# Minibinder variants against Xylella fastidiosa single-stranded DNA-binding protein

The target is the SSB domain of single-stranded DNA-binding protein from Xylella fastidiosa.

Target sequence: INKVILVGNLGNDPDIKYTQGGMTITTISLATTSVRKDKDGNTQERTEWHRVKFFGKLGEIAGEYLRKGSQCYIEGSIRYDKFTGQDGQERYVTEIVADEMQMLG

Starting binder: SEEMMARILLRMIEEVLRELKKVDPDMARRFRRALKRTDKRDAESLRSFYEDLYEIYKYYAFKANQ

Here is the predicted structure of the unmutated complex.
């Protein structure tokens, strides 16, 4: 089972790409914040940033309706990828391939 | 040279199209149609085409393994 469920807010407007094959790829940066107490009882907040990609029709919808600050529910799968940058260095990325998106708020 | 780069990119594109056809023949057909409209002597255009094609192939290959 490879299932990821996220609720968070966009850090930037979506990046929309219209590919040569006609499929839309929309990418967002999504913030999730968790809160917990440490051993001393102090409140600790931790924000994690997720790279979420939407393909096809879902990509069109995400690109049309989401904006910086939008809150949404994401359901999808985690994918690990690597690529070579212009400086020749390999870079590793973790991405969420979305299967479902619902706007919240 | 730009000509040599374009030939290399075309070879890479054909390879990915063959792999994409195995997992989604319709999308492979769409990209092959788009390739016909692409200037095959322009390495910049071919590089952009390859990047799009490979991203879509990765998506379909990933979904096929779910």
């Amino acid at each position: 089972i490879n299932k990821v469920i996220l609720v968070g807010n966009l850090g930037n407007d979506p990046d929309i790409k219209y590919t040569q094959g006609g499929m839309t790829i929309t990418t967002i940066s999504l913030a999730t914040t968790s809160v917990r107490k440490d051993k001393d009882g102090n409140t600790q907040e931790r924000t994690e940033w997720h790279r979420v990609k939407f393909f096809g029709k879902l990509g069109e919808i995400a690109g049309e309706y989401l904006r910086k600050g939008s809150q949404c529910y994401i359901e999808g799968s985690i994918r690990y990828d690597k690529f070579t940058g212009q400086d020749g260095q390999e870079r590793y990325v973790t991405e969420i391939v979305a299967d479902e998106m619902q706007m919240l708020g | 040279s730009e000509e040599m780069m374009a030939r290399i990119l075309l070879r890479m594109i054909e390879e990915v199209l063959r792999e994409l056809k195995k997992v989604d023949p319709d999308m492979a057909r769409r990209f092959r149609r788009a390739l016909k409209r692409t200037d095959k002597r322009d390495a910049e255009s071919l590089r952009s085409f390859y990047e799009d094609l490979y991203e879509i192939y990765k998506y379909y290959a990933f979904k096929a393994n779910q």

Nothing here has been measured: all structures and all effects on binding are a model's predictions.

1. M27T ranks about level with the starting design. In the binder's second helix, M27 rests against target M23, while the shorter threonine finds no lasting partner. That contact appears dispensable, and the starting sequence remains the working design.

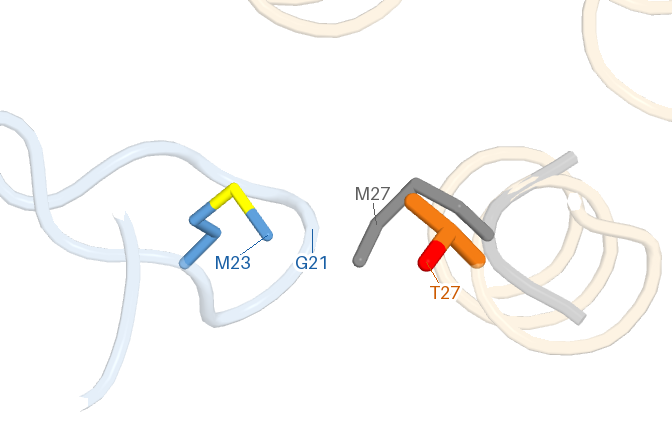
M27T beside target G21 and M23, with the old side chain in gray, the new one in orange and target residues in blue. These views use one predicted model apiece and draw its polar contacts as dashes; a bond that most other predictions lack is treated as absent in the text.

2. A34Q is predicted to be tolerated, with no clear gain, and is not kept. Alanine and glutamine both lie against target Q20 from this second-helix position. Binder D52 picks up an additional hydrogen bond to Q20, but the ranking hardly moves.

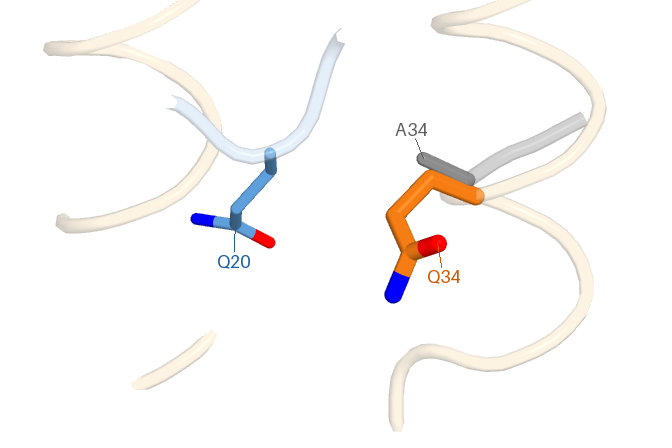
A34Q and target Q20.

3. I56V comes out far ahead in the prediction. From the binder's third helix, isoleucine touches target T19, M23, I25 and F55; valine, one carbon smaller, reaches only T19 and M23. The lost contacts do not explain the gain, though a smaller branched side chain may let the helix sit more comfortably on the target's strands. This mutant becomes the working design.

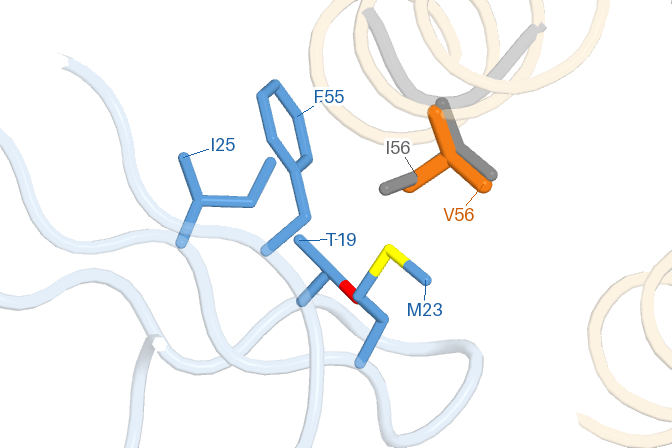
I56V among target T19, M23, I25 and F55.

4. K63H is strongly disfavored by the calculation and is dropped. Near the end of the third helix, K63 forms a salt bridge with target D99. Histidine, shorter and mostly uncharged, only grazes target V97 and D99, and binder Q66 loses its hydrogen bond to target S77. The charge pair probably helps hold this end of the binder down.

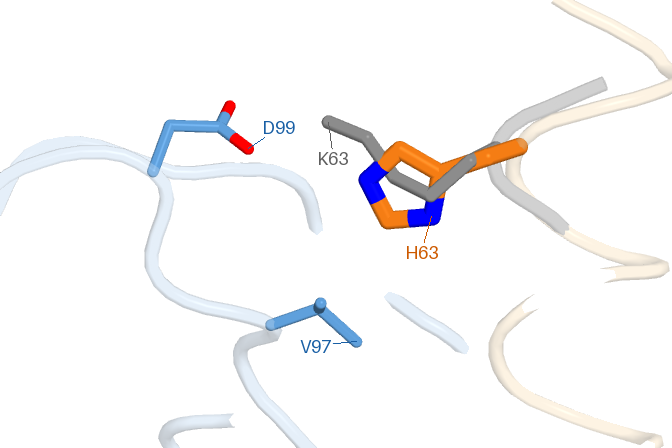
K63H near target V97 and D99.

5. Y59M ranks far worse, so tyrosine stays. Its ring extends from the third helix across a hydrophobic patch formed by target M23, F55 and V97. Methionine keeps the first two but misses V97, and the bond from binder Q66 to target S77 disappears again. A narrow, flexible chain seems a poor substitute for a broad ring here.

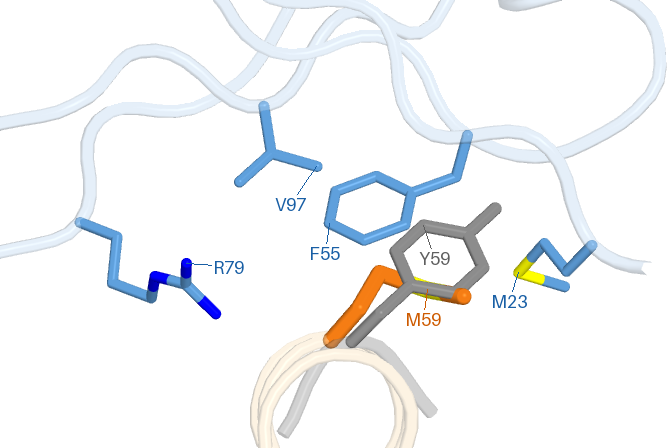
Y59M with target M23, F55, R79 and V97.

6. F31S is predicted to be severely damaging and is set aside. In the working design, F31 of the second helix leans on G21 in a target loop, which serine scarcely reaches. Binder T38 gains a hydrogen bond to target Q20, but binder R30 leaves G21 and binder D52 loses its bond to the Q20 backbone. The ring may help seat this loop against several binder residues at once.

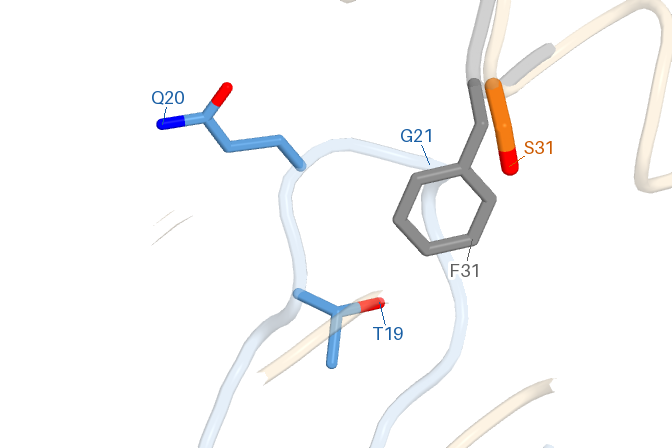
F31S beside target T19, Q20 and G21.

7. D24S leaves the ranking essentially unchanged. The position lies in a binder loop, where neither aspartate nor serine makes consistent contact with the target, so the charge appears to matter little. The working design keeps D24.

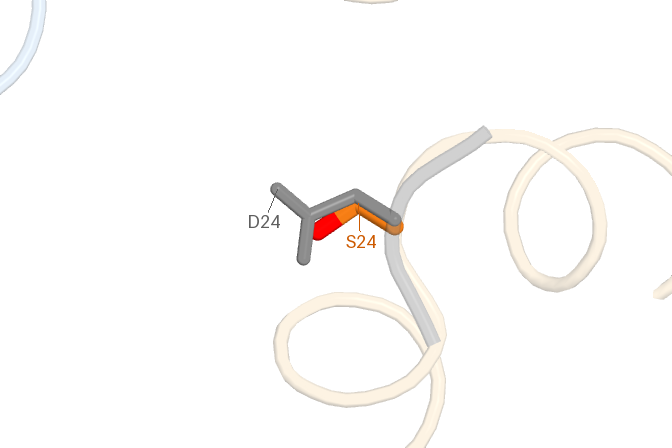
D24S, with no target residue close enough to be drawn.

8. F31W comes out behind the working design and is not adopted. Tryptophan covers more of the target than phenylalanine, adding T19 and Q20 to G21. Its binder neighbors lose out, however: M27 parts from target M23, R30 from G21, and D52 from the Q20 backbone. Together with the serine mutant, this suggests a site sized for phenylalanine.

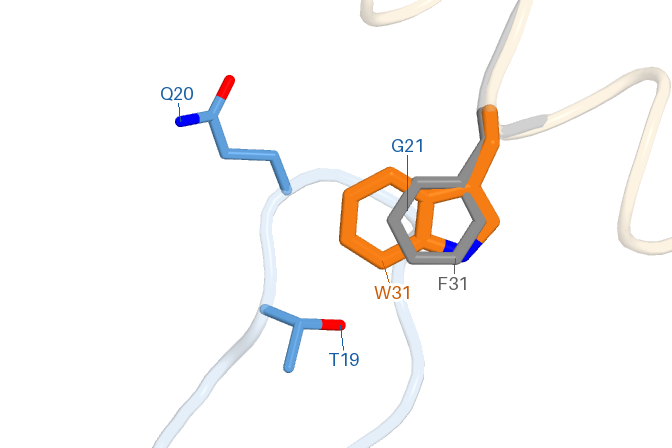
F31W beside target T19, Q20 and G21.

9. F62L is predicted to destabilize the complex, and F62 is retained. The third-helix ring spans target S77, I78, R79 and V97, whereas leucine meets only V97. Binder V56 also loses target T19, and like charges draw close: binder E55 to target D81, and binder K58 to target R79. The flat ring probably both covers the strands and keeps the helix aligned on them.

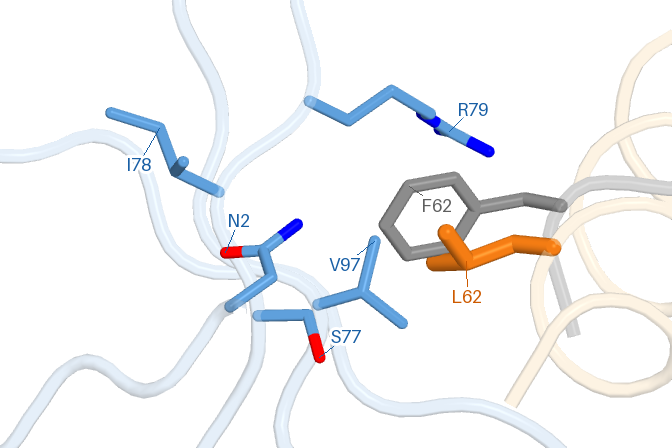
F62L with target N2, S77, I78, R79 and V97.

10. V56Y ranks far worse and is discarded. Valine fits against target T19 and M23, but the tyrosine mutant cannot be placed reliably on the target, so its contacts are unknown. Crowding is a plausible cause, consistent with valine also ranking above the larger isoleucine.

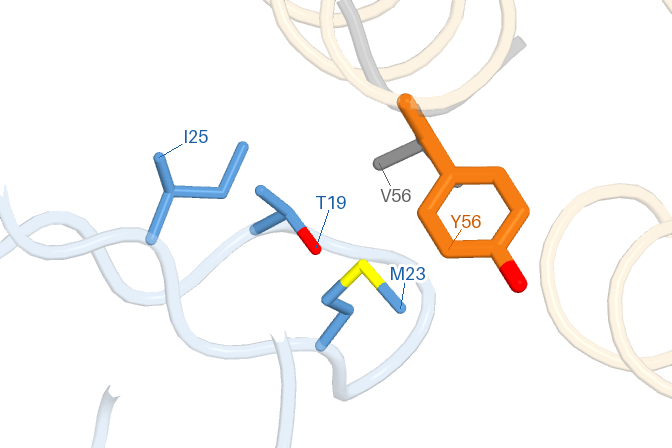
V56Y laid onto the earlier design's pose, with target T19, M23 and I25.

11. D52Q is disfavored by the calculation, leaving aspartate in place. From the third helix, D52 forms a salt bridge with target K17, touches T19 and hydrogen-bonds to the Q20 backbone. Neutral glutamine preserves the last two interactions but loses the salt bridge, and binder V56 slips off T19. The missing charge is the likely cost.

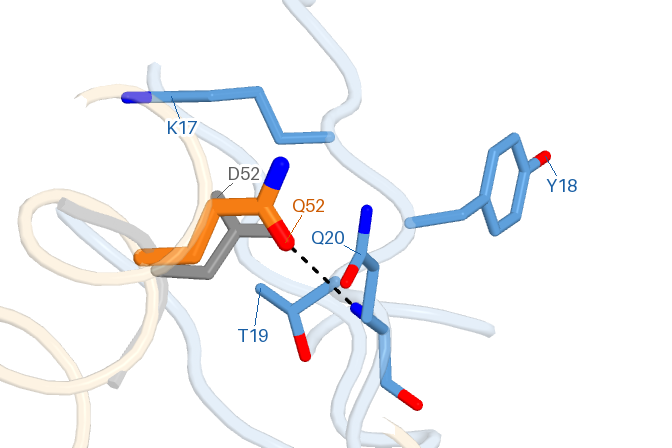
D52Q near target K17, Y18, T19 and Q20.

12. M27Q ranks worse and is not carried forward. Glutamine trades methionine's contact with target M23 for a hydrogen bond to the backbone of target G21, while binder F31 gains contact with target Q20. Threonine also gives up M23 without a clear penalty, albeit in the starting design, so that loss alone is an unconvincing explanation.

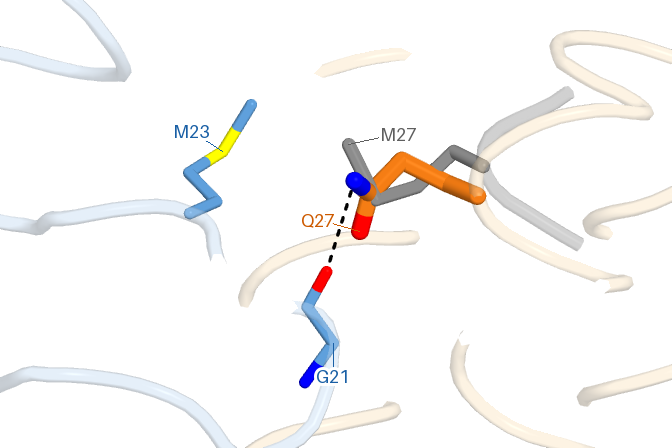
M27Q beside target G21 and M23.

13. D52V is predicted to be highly damaging and is rejected. The model finds no dependable arrangement for this complex. Valine's side chain can supply neither aspartate's salt bridge to target K17 nor its hydrogen bond to the target Q20 backbone, which may account for the result.

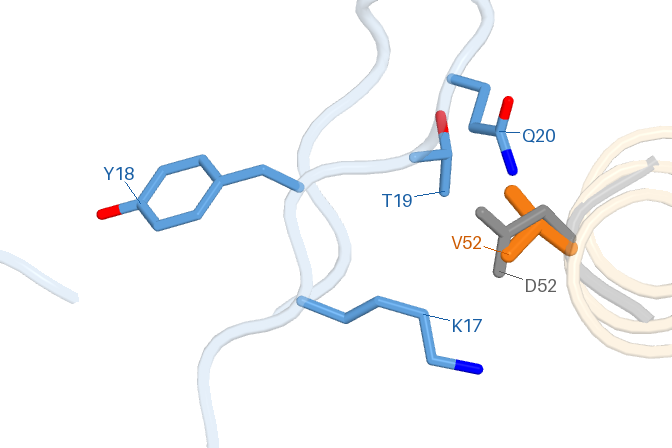
D52V laid onto the earlier design's pose, with target K17, Y18, T19 and Q20.

14. S45A comes out about even with the working design, which stays as it is. Neither residue at this third-helix position engages the target steadily, and alanine's general preference for helices brings no evident benefit.

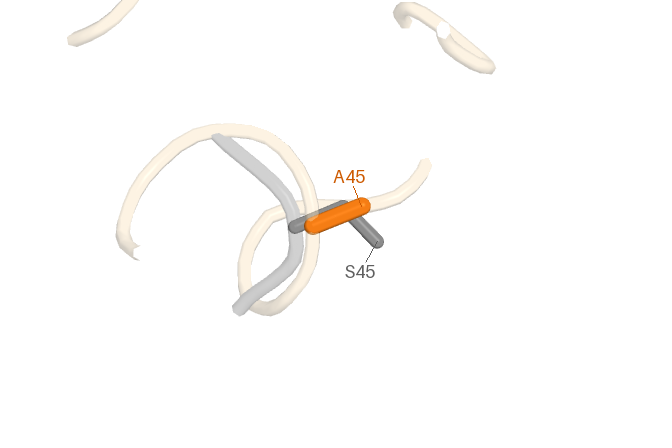
D52's helix is not the focus here, only S45A, with no target residue near enough to be drawn.

15. D52N falls far behind in the prediction, so D52 stays. Asparagine has nearly the shape of aspartate but lacks the charge that pairs with target K17, and the mutant has no trustworthy modelled placement. Every neutral replacement tried ranks lower, which points to a need for the charge. Why glutamine suffers less is unclear, though its extra reach may help preserve the bond to the target Q20 backbone.

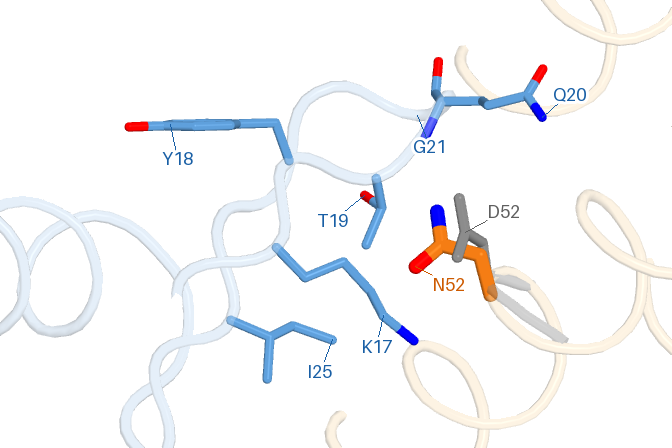
D52N laid onto the earlier design's pose, with target K17, Y18, T19, Q20, G21 and I25.

16. F49L is strongly favored by the calculation. Both side chains sit against target Q20 from the third helix, but with leucine present, binder S48 and D52 each gain a hydrogen bond to Q20. The smaller residue may leave the glutamine room to meet these polar partners. The change joins I56V in the working design.

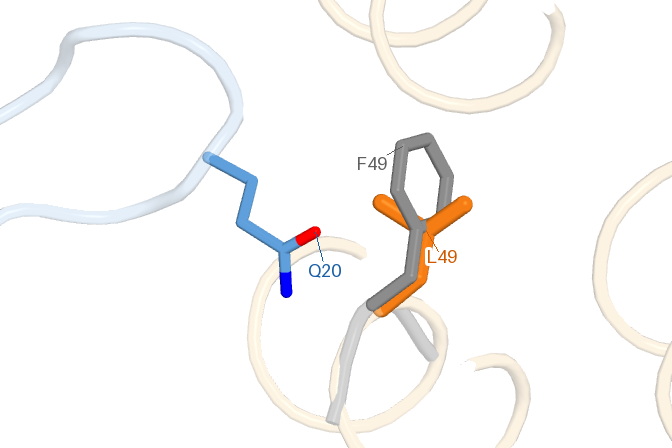
F49L and target Q20.

17. I8R is predicted to be advantageous and is kept. The position is in the binder's first helix, and neither isoleucine nor arginine has a persistent target contact, so contacts do not explain the gain. An indirect effect on the binder's fold or overall charge is possible.

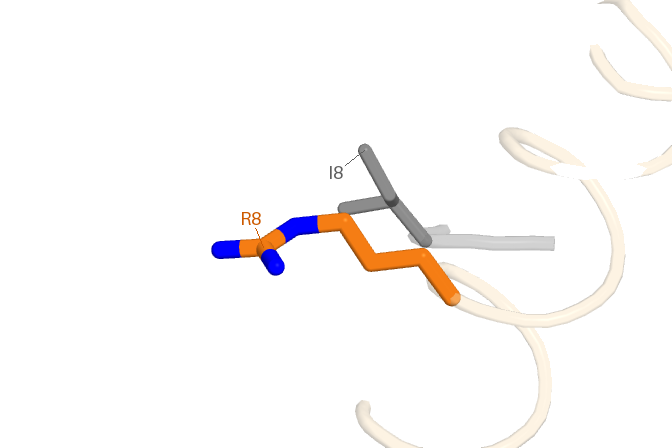
I8R, with no target residue close enough to be drawn.

The best design overall is I8R+F49L+I56V, which ranks far better than the start and has a confidently predicted interface.

Final binder: SEEMMARRLLRMIEEVLRELKKVDPDMARRFRRALKRTDKRDAESLRSLYEDLYEVYKYYAFKANQ

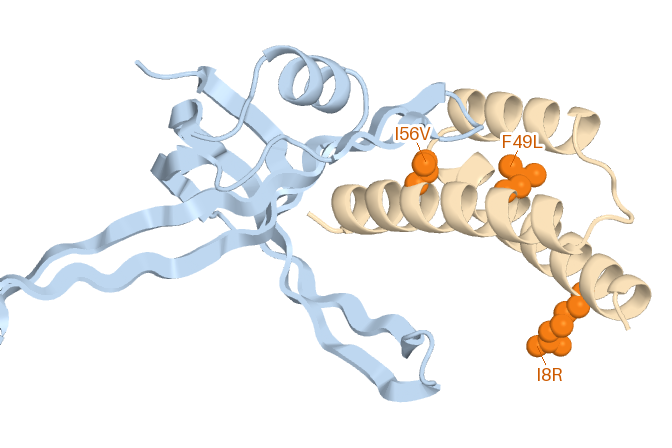
The final complex, with the target in pale blue, the binder in pale orange and the side chains that differ from the start as orange spheres.

The predictions favor an interface carried mainly by the binder's third helix. It is best served by an aspartate at 52 facing target K17 and Q20, and a lysine at 63 facing target D99. Between them, aromatic rings are preferred: Y59 over target M23, F55 and V97, and F62 over target S77, R79 and V97. Smaller hydrophobic residues do best at two other sites, with valine at 56 against target T19 and M23, and leucine at 49 beside target Q20. From the second helix, phenylalanine at 31 suits the target loop at G21.

The calculation argues against neutralizing binder position 52, putting histidine at 63, replacing the rings at 59 and 62 with aliphatic chains, or adding bulk at 56. It also disfavors a much smaller or a larger residue at 31, and glutamine at 27. Touching more of this target is no guarantee of a better ranking; the favored side chains appear to be those that fit their site and leave their neighbors' interactions intact.